# A nanobody against a DUF3768 domain-containing protein

The starting design is a nanobody that meets its target, a DUF3768 domain-containing protein, with all three binding loops (CDRs). Structures and effects on binding alike are computed, so they are plausible estimates rather than measurements.

Target sequence: MTEVTTLSAEDQAEIDRTAKIAEQNDLFRITWGADPSVQGQIVVTQGVSALSVIAQMRIMGAVKGFATFTEDNDPYGDHTFGAFEVTDEGKAILLFWKIDLYDTDYTFGSDTPEDTDATRRVLTIMQRSEY

Starting nanobody: QVQLQESGGGLVQAGGSLRLSCAASGRISPNIAMGWYRQAPGKEREFVATIRWSGGTKYADSVKGRFTISRDNAKNTVYLQMNSLKPEDTAVYYCAAGDDFLAYYSHLPGIMDYWGQGTQVTVSS

Folding the sequences together gives this model.
């Protein structure tokens, strides 16, 4: 066995782990936290909570429907971030969503993010101006 | 509030391997990416590789396929396995950590908040 073989196996394992995390992130986001297999919370910032009910419903639909991951906007390949916009009363509202992967106490990052029993997700939605 | 300590540098012949370690002290949030930048004499510090604490890795094009970044979250430690080393890999390697919420900026040096002291890697031909 050569060092190249060892490196390739380690690289493939991390790629597979990242893909699994991305699937779990997608499941959490698309189901809006309703699937008990992937636990977490959904949080909106003050700037989002101050928007009209109609704008907030459009935001939820846009986040659940987000599917345009590219190397530029998702360079880690883990589906944890998206930039999007919605229209409210003829005006564009520019937003981000992000997913953070915490331990079960929501204190620190998960030691085993791919283990859904040990991991809690927080999906946060914010206006770009709040960043 | 995050302190970084590198180890594992040294002198190696071209084609050889080294493994760098970076231990973080302090509390790790899910937003932190950790990794390495390098600086050769007379050159700008350049991105090498980072890993998000909660997943995912990024590599500079010049090291893809040769270097592997990995993590041990329980030890607050990130590793860089450096294979097929070339003389142009000679540099001081700095461990860095920062909030990479906007992931497309994480390879830029200006967004890393915490830096180690550096460890010399020298690749002889």
């Amino acid at each position: 066995m050569t060092e190249v073989t060892t490196l390739s196996a380690e690289d493939q394992a991390e790629i597979d782990r990242t893909a699994k995390i991305a699937e779990q992130n997608d499941l959490f986001r698309i189901t809006w936290g309703a699937d008990p297999s992937v636990q977490g919370q959904i949080v909106v910032t003050q700037g989002v909570s101050a928007l009209s009910v109609i704008a907030q419903m459009r935001i939820m639909g846009a986040v659940k429907g987000f599917a345009t991951f590219t190397e530029d906007n998702d360079p880690y390949g883990d589906h944890t971030f998206g930039a999007f916009e919605v229209t409210d009363e003829g005006k564009a509202i520019l937003l981000f969503w992000k997913i953070d992967l915490y331990d079960t106490d929501y204190t620190f990052g998960s030691d085993t993010p791919e283990d859904t029993d040990a991991t809690r997700r927080v999906l946060t939605i914010m206006q770009r101006s709040e960043y | 509030q995050v302190q970084l300590q590198e180890s594992g540098g040294g002198l190696v012949q071209a084609g050889g391997s080294l493994r760098l370690s970076c231990a973080a002290s302090g509390r790790i949030s899910p937003n932190i990416a950790m990794g390495w930048y390098r600086q050769a004499p007379g050159k700008e510090r350049e991105f090498v590789a980072t890993i998000r604490w909660s997943g995912g890795t990024k590599y500079a094009d010049s090291v893809k396929g040769r270097f592997t970044i990995s993590r041990d979250n329980a030890k607050n430690t990130v590793y860089l396995q450096m294979n097929s080393l070339k003389p142009e890999d000679t540099a001081v390697y700095y461990c860095a950590a920062g909030d990479d919420f906007l992931a497309y900026y994480s390879h830029l040096p200006g967004i890393m908040d915490y830096w180690g002291q550096g460890t010399q890697v020298t690749v002889s031909s």

Numbering runs sequentially along each chain, not by an antibody scheme. CDR1 lies across the target's D100–Y102 strand and F108–G109 loop. CDR2 reaches target P75, Y76, D78, T80 and G109, while CDR3 touches Y76 and covers target F81, F96, K98 and Y131. Each round mutates the parent, the best nanobody so far.

## The loops around target Y76 and G109

Round 1. What do A33L in CDR1 and P109A in CDR3 do together?

Result: The pair scores below the parent. Binder A33 only grazes target Y76, and binder P109 has no stable contact. The mutant cannot be placed reliably, so contacts do not explain the loss.

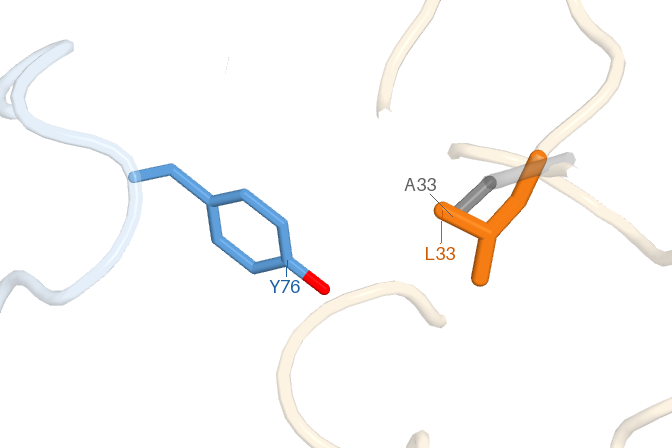
A33L beside target Y76, with the old side chain gray, the new one orange and the target blue. Only one of the repeated predictions is pictured each time, with dashes for its possible hydrogen bonds; some don't hold up in repeat predictions, and the text doesn't count them.

Round 2. How does K58L in CDR2 fare?

Result: Predicted affinity is higher, and this becomes the parent. Both side chains rest against target P75 and Y76, whose rings probably suit a nonpolar leucine better than a charged lysine. The pose also shifts: binder W53 and S54 gain hydrogen bonds to target G109 and R17, respectively, while binder D100 leaves target Y76.

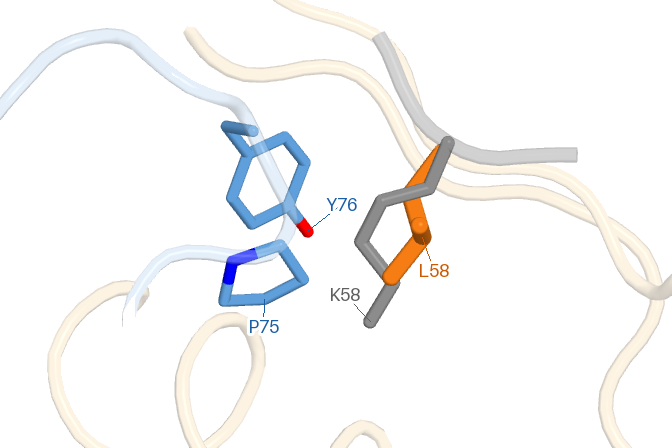
K58L beside target P75 and Y76.

Round 3. What follows from N31V in CDR1 with W53N in CDR2?

Result: Predicted affinity is lower. In the parent, N31 touches target D100, while W53 lies on target G109 and hydrogen-bonds along the G109–D111 loop. The mutant has no dependable modelled position, and either mutation could be responsible.

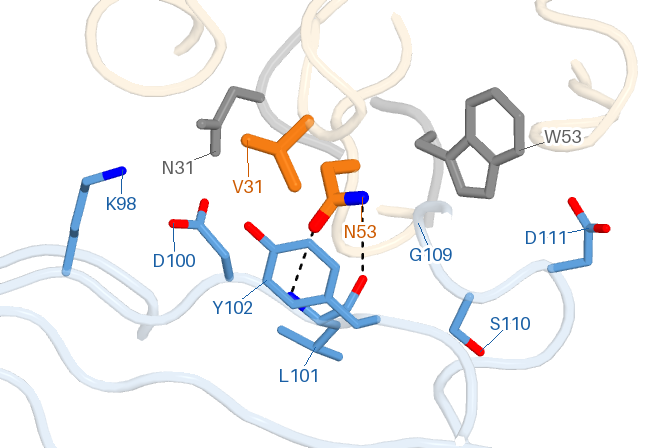
N31V and W53N near target D100, G109, S110 and D111.

Round 4. What does R52K do in CDR2?

Result: It scores level with the parent and is not kept. Like arginine, lysine leans on target Y76, forms a salt bridge with D78 and hydrogen-bonds to T80. Either long, positive side chain appears to serve.

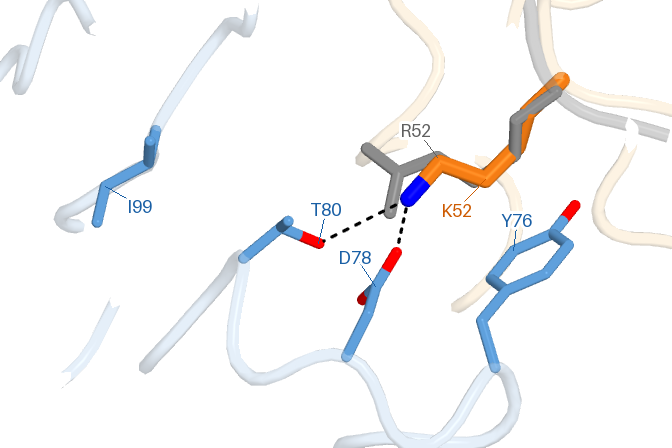
R52K among target Y76, D78 and T80.

Round 5. How does G56L in CDR2 compare?

Result: It scores above the parent and is carried forward. Glycine hardly reaches target Y76, whereas leucine fits against Y76 and D78, plausibly filling empty space. Elsewhere, hydrogen bonds form from binder N31 to target D100 and from binder D100 to target Y76.

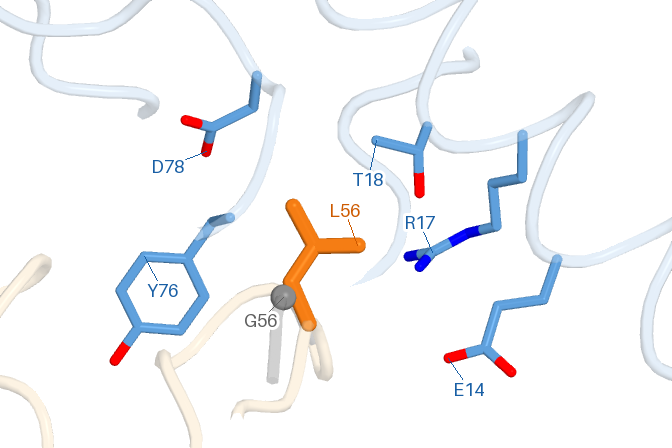
G56L beside target Y76 and D78.

Round 6. What happens with P30S, R52K and Y104G, one in each CDR?

Result: Predicted affinity is higher, and all three enter the parent. Binder S30 keeps proline's contact with target F108, drops Y102 and hydrogen-bonds to the G109 backbone. Binder K52 preserves arginine's contacts. Binder G104 gives up a backbone hydrogen bond to target D72, while binder A103 settles against target Y76. R52K alone is neutral in round 4, but the source of this gain is unresolved.

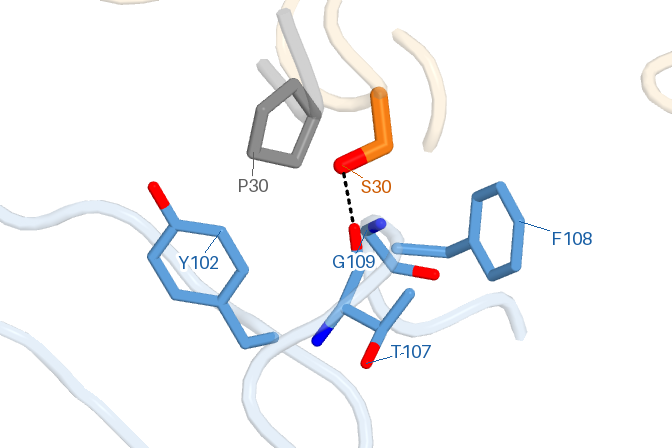
P30S near target Y102, F108 and G109.

Round 7. What is the effect of W53S in CDR2?

Result: The mutant scores far below the parent. Tryptophan covers target G109 and hydrogen-bonds to its backbone and to D111; serine only skims G109 and S110. A glycine leaves the target backbone exposed, which likely suits a broad, flat ring.

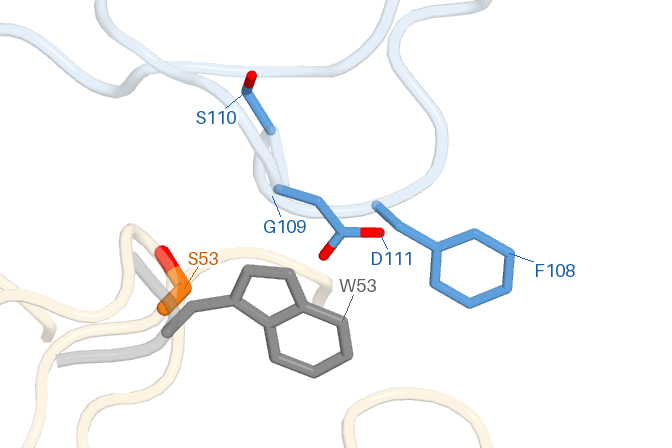
W53S beside the target's F108–D111 loop.

## CDR2 and CDR3 along the P75–F81 surface

Round 8. How do K52V and F101D fare together?

Result: Predicted affinity is far lower. The parent's K52 pairs with target D78, and its F101 contacts target F81, K98 and Y131. No reliable arrangement emerges for the mutant. Removing the salt bridge and replacing a hydrophobic ring with an acid could each be costly.

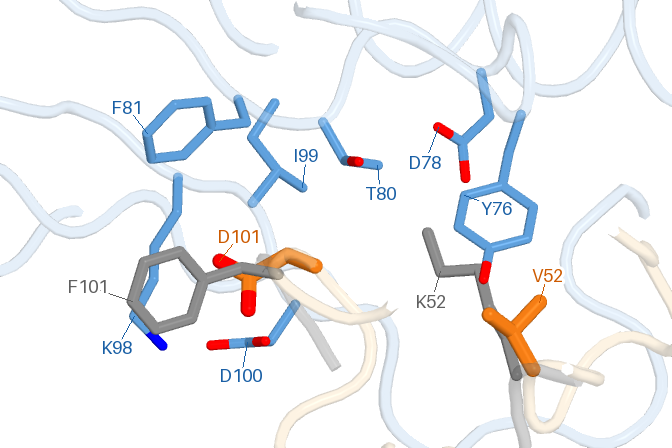
K52V and F101D near target D78, T80, F81 and K98.

Round 9. What comes of combining L56G, L58N and G104Y?

Result: This design scores far below the parent. Binder G56 loses leucine's packing against target Y76 and D78, and binder N58 brings a polar amide to target P75 and Y76. Binder Y104 gains contact with target D72, N73 and F81, so new contacts at one position do not guarantee a better design.

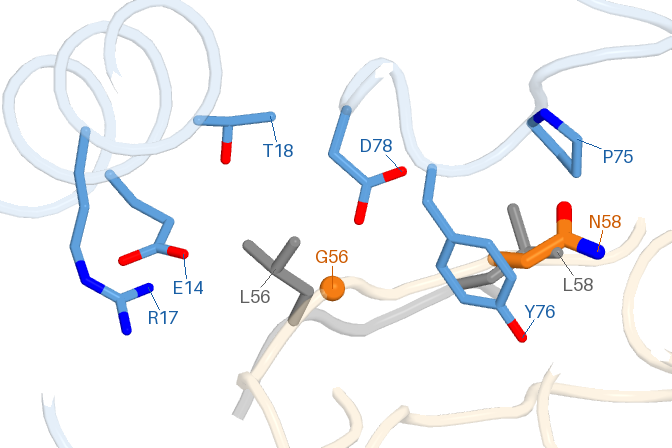
L56G and L58N beside target P75, Y76 and D78.

Round 10. What about L58Q with D99T?

Result: Predicted affinity is much lower. Binder Q58 still meets target P75 and Y76, and binder position 99 only brushes target Y131 either way. Binder S30 loses target F108. A polar group against the two rings may be unfavorable, but the contacts change little and D99T could contribute.

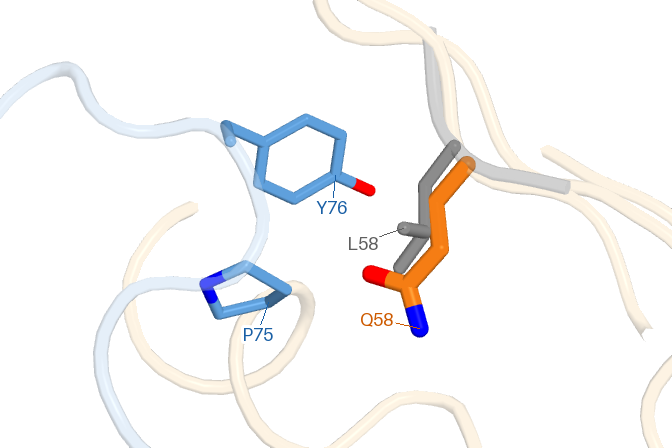
L58Q beside target P75 and Y76.

Round 11. How does Y105H in CDR3 compare?

Result: Predicted affinity is about unchanged, and the parent stays. Tyrosine contacts target F81, whereas histidine meets target N73 and P75, and binder A103 loses target Y76. The exchanges seem to balance.

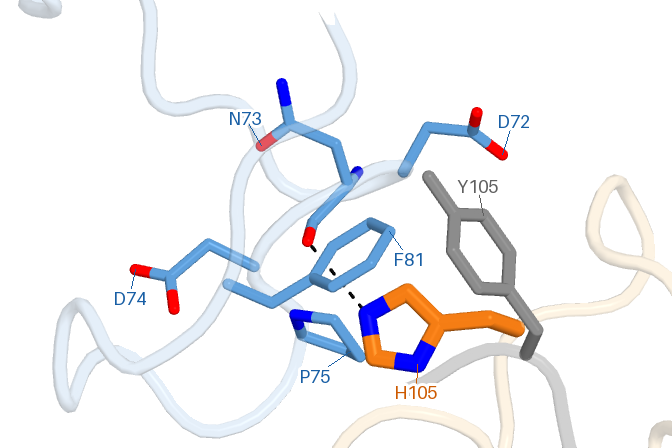
Y105H near target N73, P75 and F81.

Round 12. What do T50I and L102W do together?

Result: They score far below the parent. Isoleucine lacks the hydroxyl of binder T50, and the hydrogen bond to target Y76 disappears. Binder W102 keeps target Y131 but trades F81 for F96. The lost bond, the added bulk or both may be responsible.

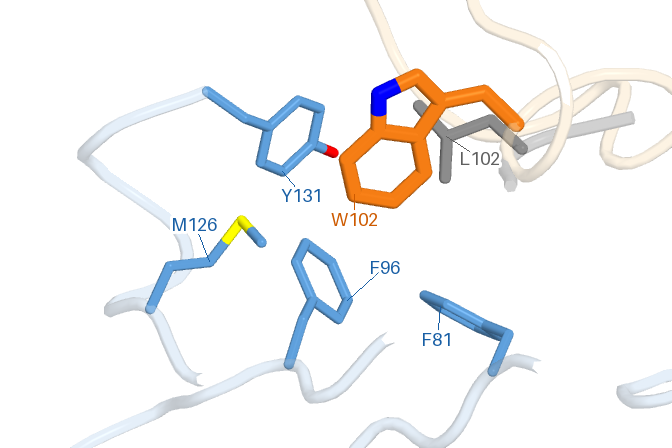
L102W among target F81, F96 and Y131.

Round 13. What does L56G do alone?

Result: Predicted affinity is lower. Packing against target Y76 and D78 shrinks to a faint touch on Y76, mirroring round 5. The drop is smaller than in round 9, suggesting that L58N, G104Y or both add to that loss.

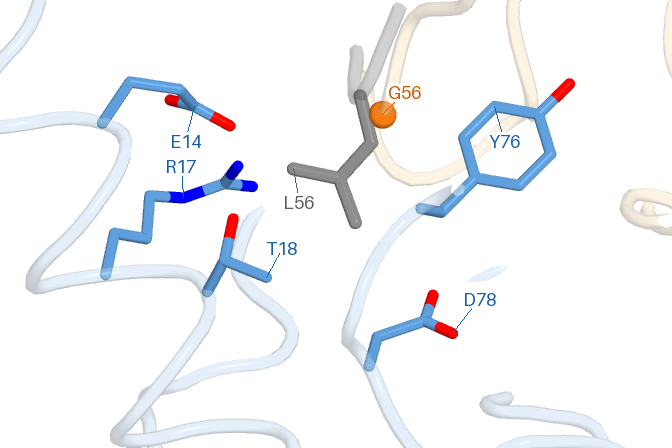
L56G beside target Y76 and D78.

## The target's D100 strand and F108–P113 loop

Round 14. How does N31D with L58N fare?

Result: The pair scores below the parent. Binder N31 touches target D100 and hydrogen-bonds to Y102; aspartate loses that bond and puts a negative charge near target D100. Binder N58 retains target P75 and Y76 but is more polar than leucine. Repulsion and poorer hydrophobic contact are both plausible causes.

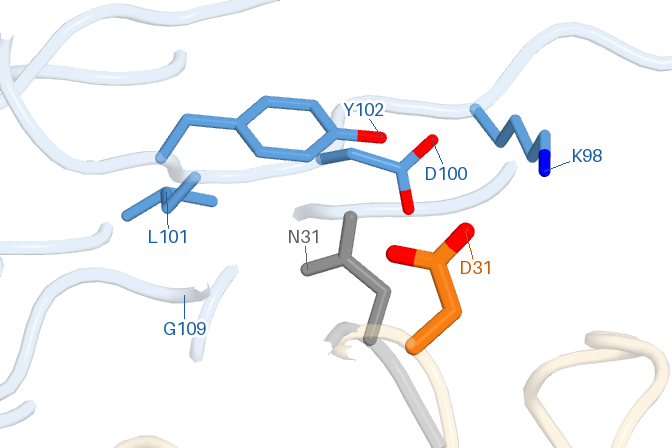
N31D near target K98, D100 and Y102.

Round 15. What is the effect of S30I in CDR1?

Result: It scores about the same as the parent and is set aside. Isoleucine gives up serine's hydrogen bond to the target G109 backbone, keeps F108 and adds Y102 and T107. Extra packing apparently offsets the bond.

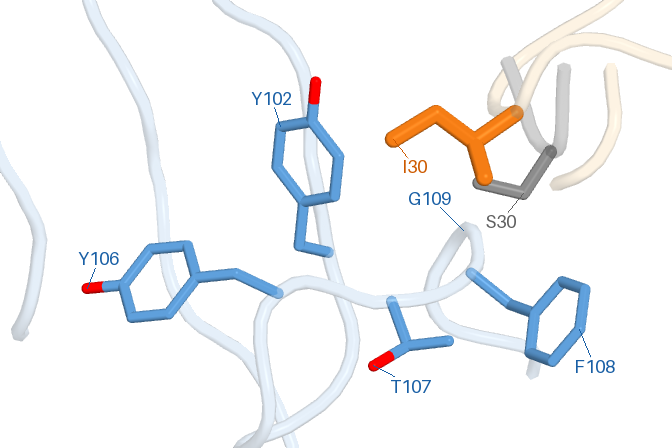
S30I near target Y102, T107, F108 and G109.

Round 16. What follows from S54T in CDR2 with D100E in CDR3?

Result: The pair scores above the parent, and both are kept. Like serine, binder T54 touches target P113 and makes a backbone hydrogen bond to R17. Binder D100 has no persistent contact, while E100 approaches the like-charged target D100, which hardly explains a gain. Binder F101, however, leaves target Y131 and adds target T80, I99 and D100. That repacking may help, though neither mutation can be credited alone.

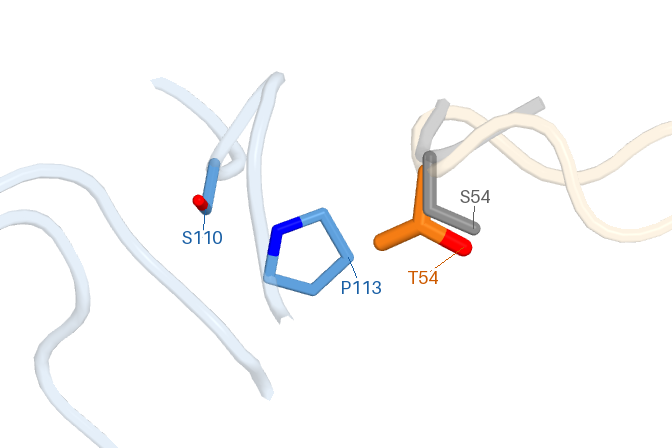
S54T near target S110 and P113.

## Side chains facing target P75, Y76 and F81

Round 17. How does L56I compare?

Result: Predicted affinity is essentially the same, so leucine stays. Isoleucine keeps target Y76 and D78 and also reaches T18. Either branched, nonpolar side chain seems to fill this space.

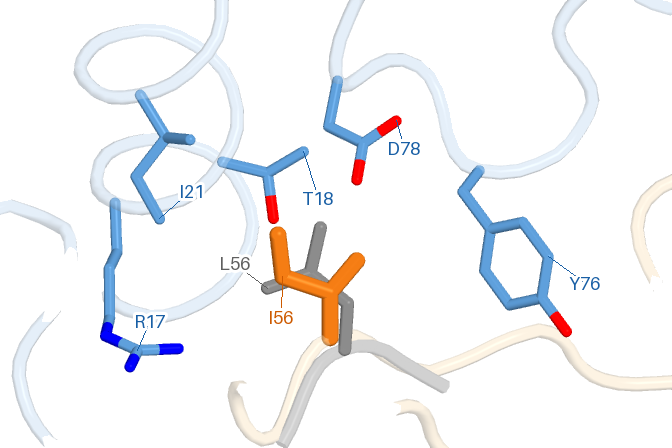
L56I near target T18, Y76 and D78.

Round 18. What happens with L58W, F101I and G104W?

Result: The combination scores far below the parent. Binder W58 stays on target P75 and Y76, and binder W104 rests on P75, which glycine only grazes. Binder I101 keeps target F81 and K98 but exchanges T80, I99 and D100 for Y131. Crowding near P75 or loss of the phenyl ring could explain the drop.

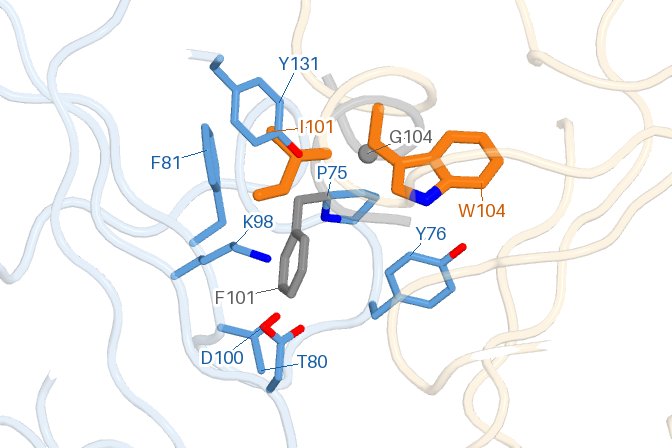
F101I and G104W near target P75, F81, K98 and Y131.

## The whole interface

The best design comes from round 16 and carries P30S, R52K, S54T, G56L, K58L, D100E and Y104G. It scores far above the start, and its interface is predicted with moderate confidence.

Final nanobody: QVQLQESGGGLVQAGGSLRLSCAASGRISSNIAMGWYRQAPGKEREFVATIKWTGLTLYADSVKGRFTISRDNAKNTVYLQMNSLKPEDTAVYYCAAGDEFLAGYSHLPGIMDYWGQGTQVTVSS

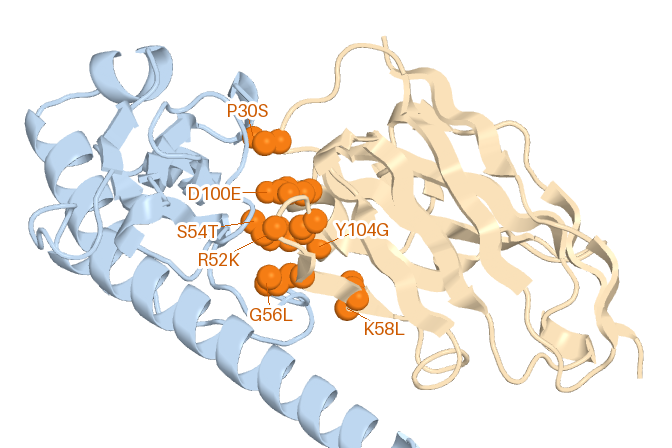
The final complex, with the target pale blue, the binder pale orange and side chains that differ from the start as orange spheres.

The predictions favor a binder whose CDR2 surrounds target Y76. That means leucine at 58, leucine or isoleucine at 56, and lysine or arginine at 52 to pair with target D78. They strongly favor tryptophan over serine at binder 53, against target G109. The hydrogen-bonding T50 and hydrophobic F101 and L102 of the binder also look worth keeping, though that evidence comes from combined mutations. Binder position 30 accepts serine or isoleucine, and 105 tyrosine or histidine.

The clearest things to avoid are serine at binder 53 and glycine at 56. More tentatively, the predictions disfavor amides or tryptophan at binder 58, large rings at 104, loss of the positive charge at 52, and aspartate at 31 or 101.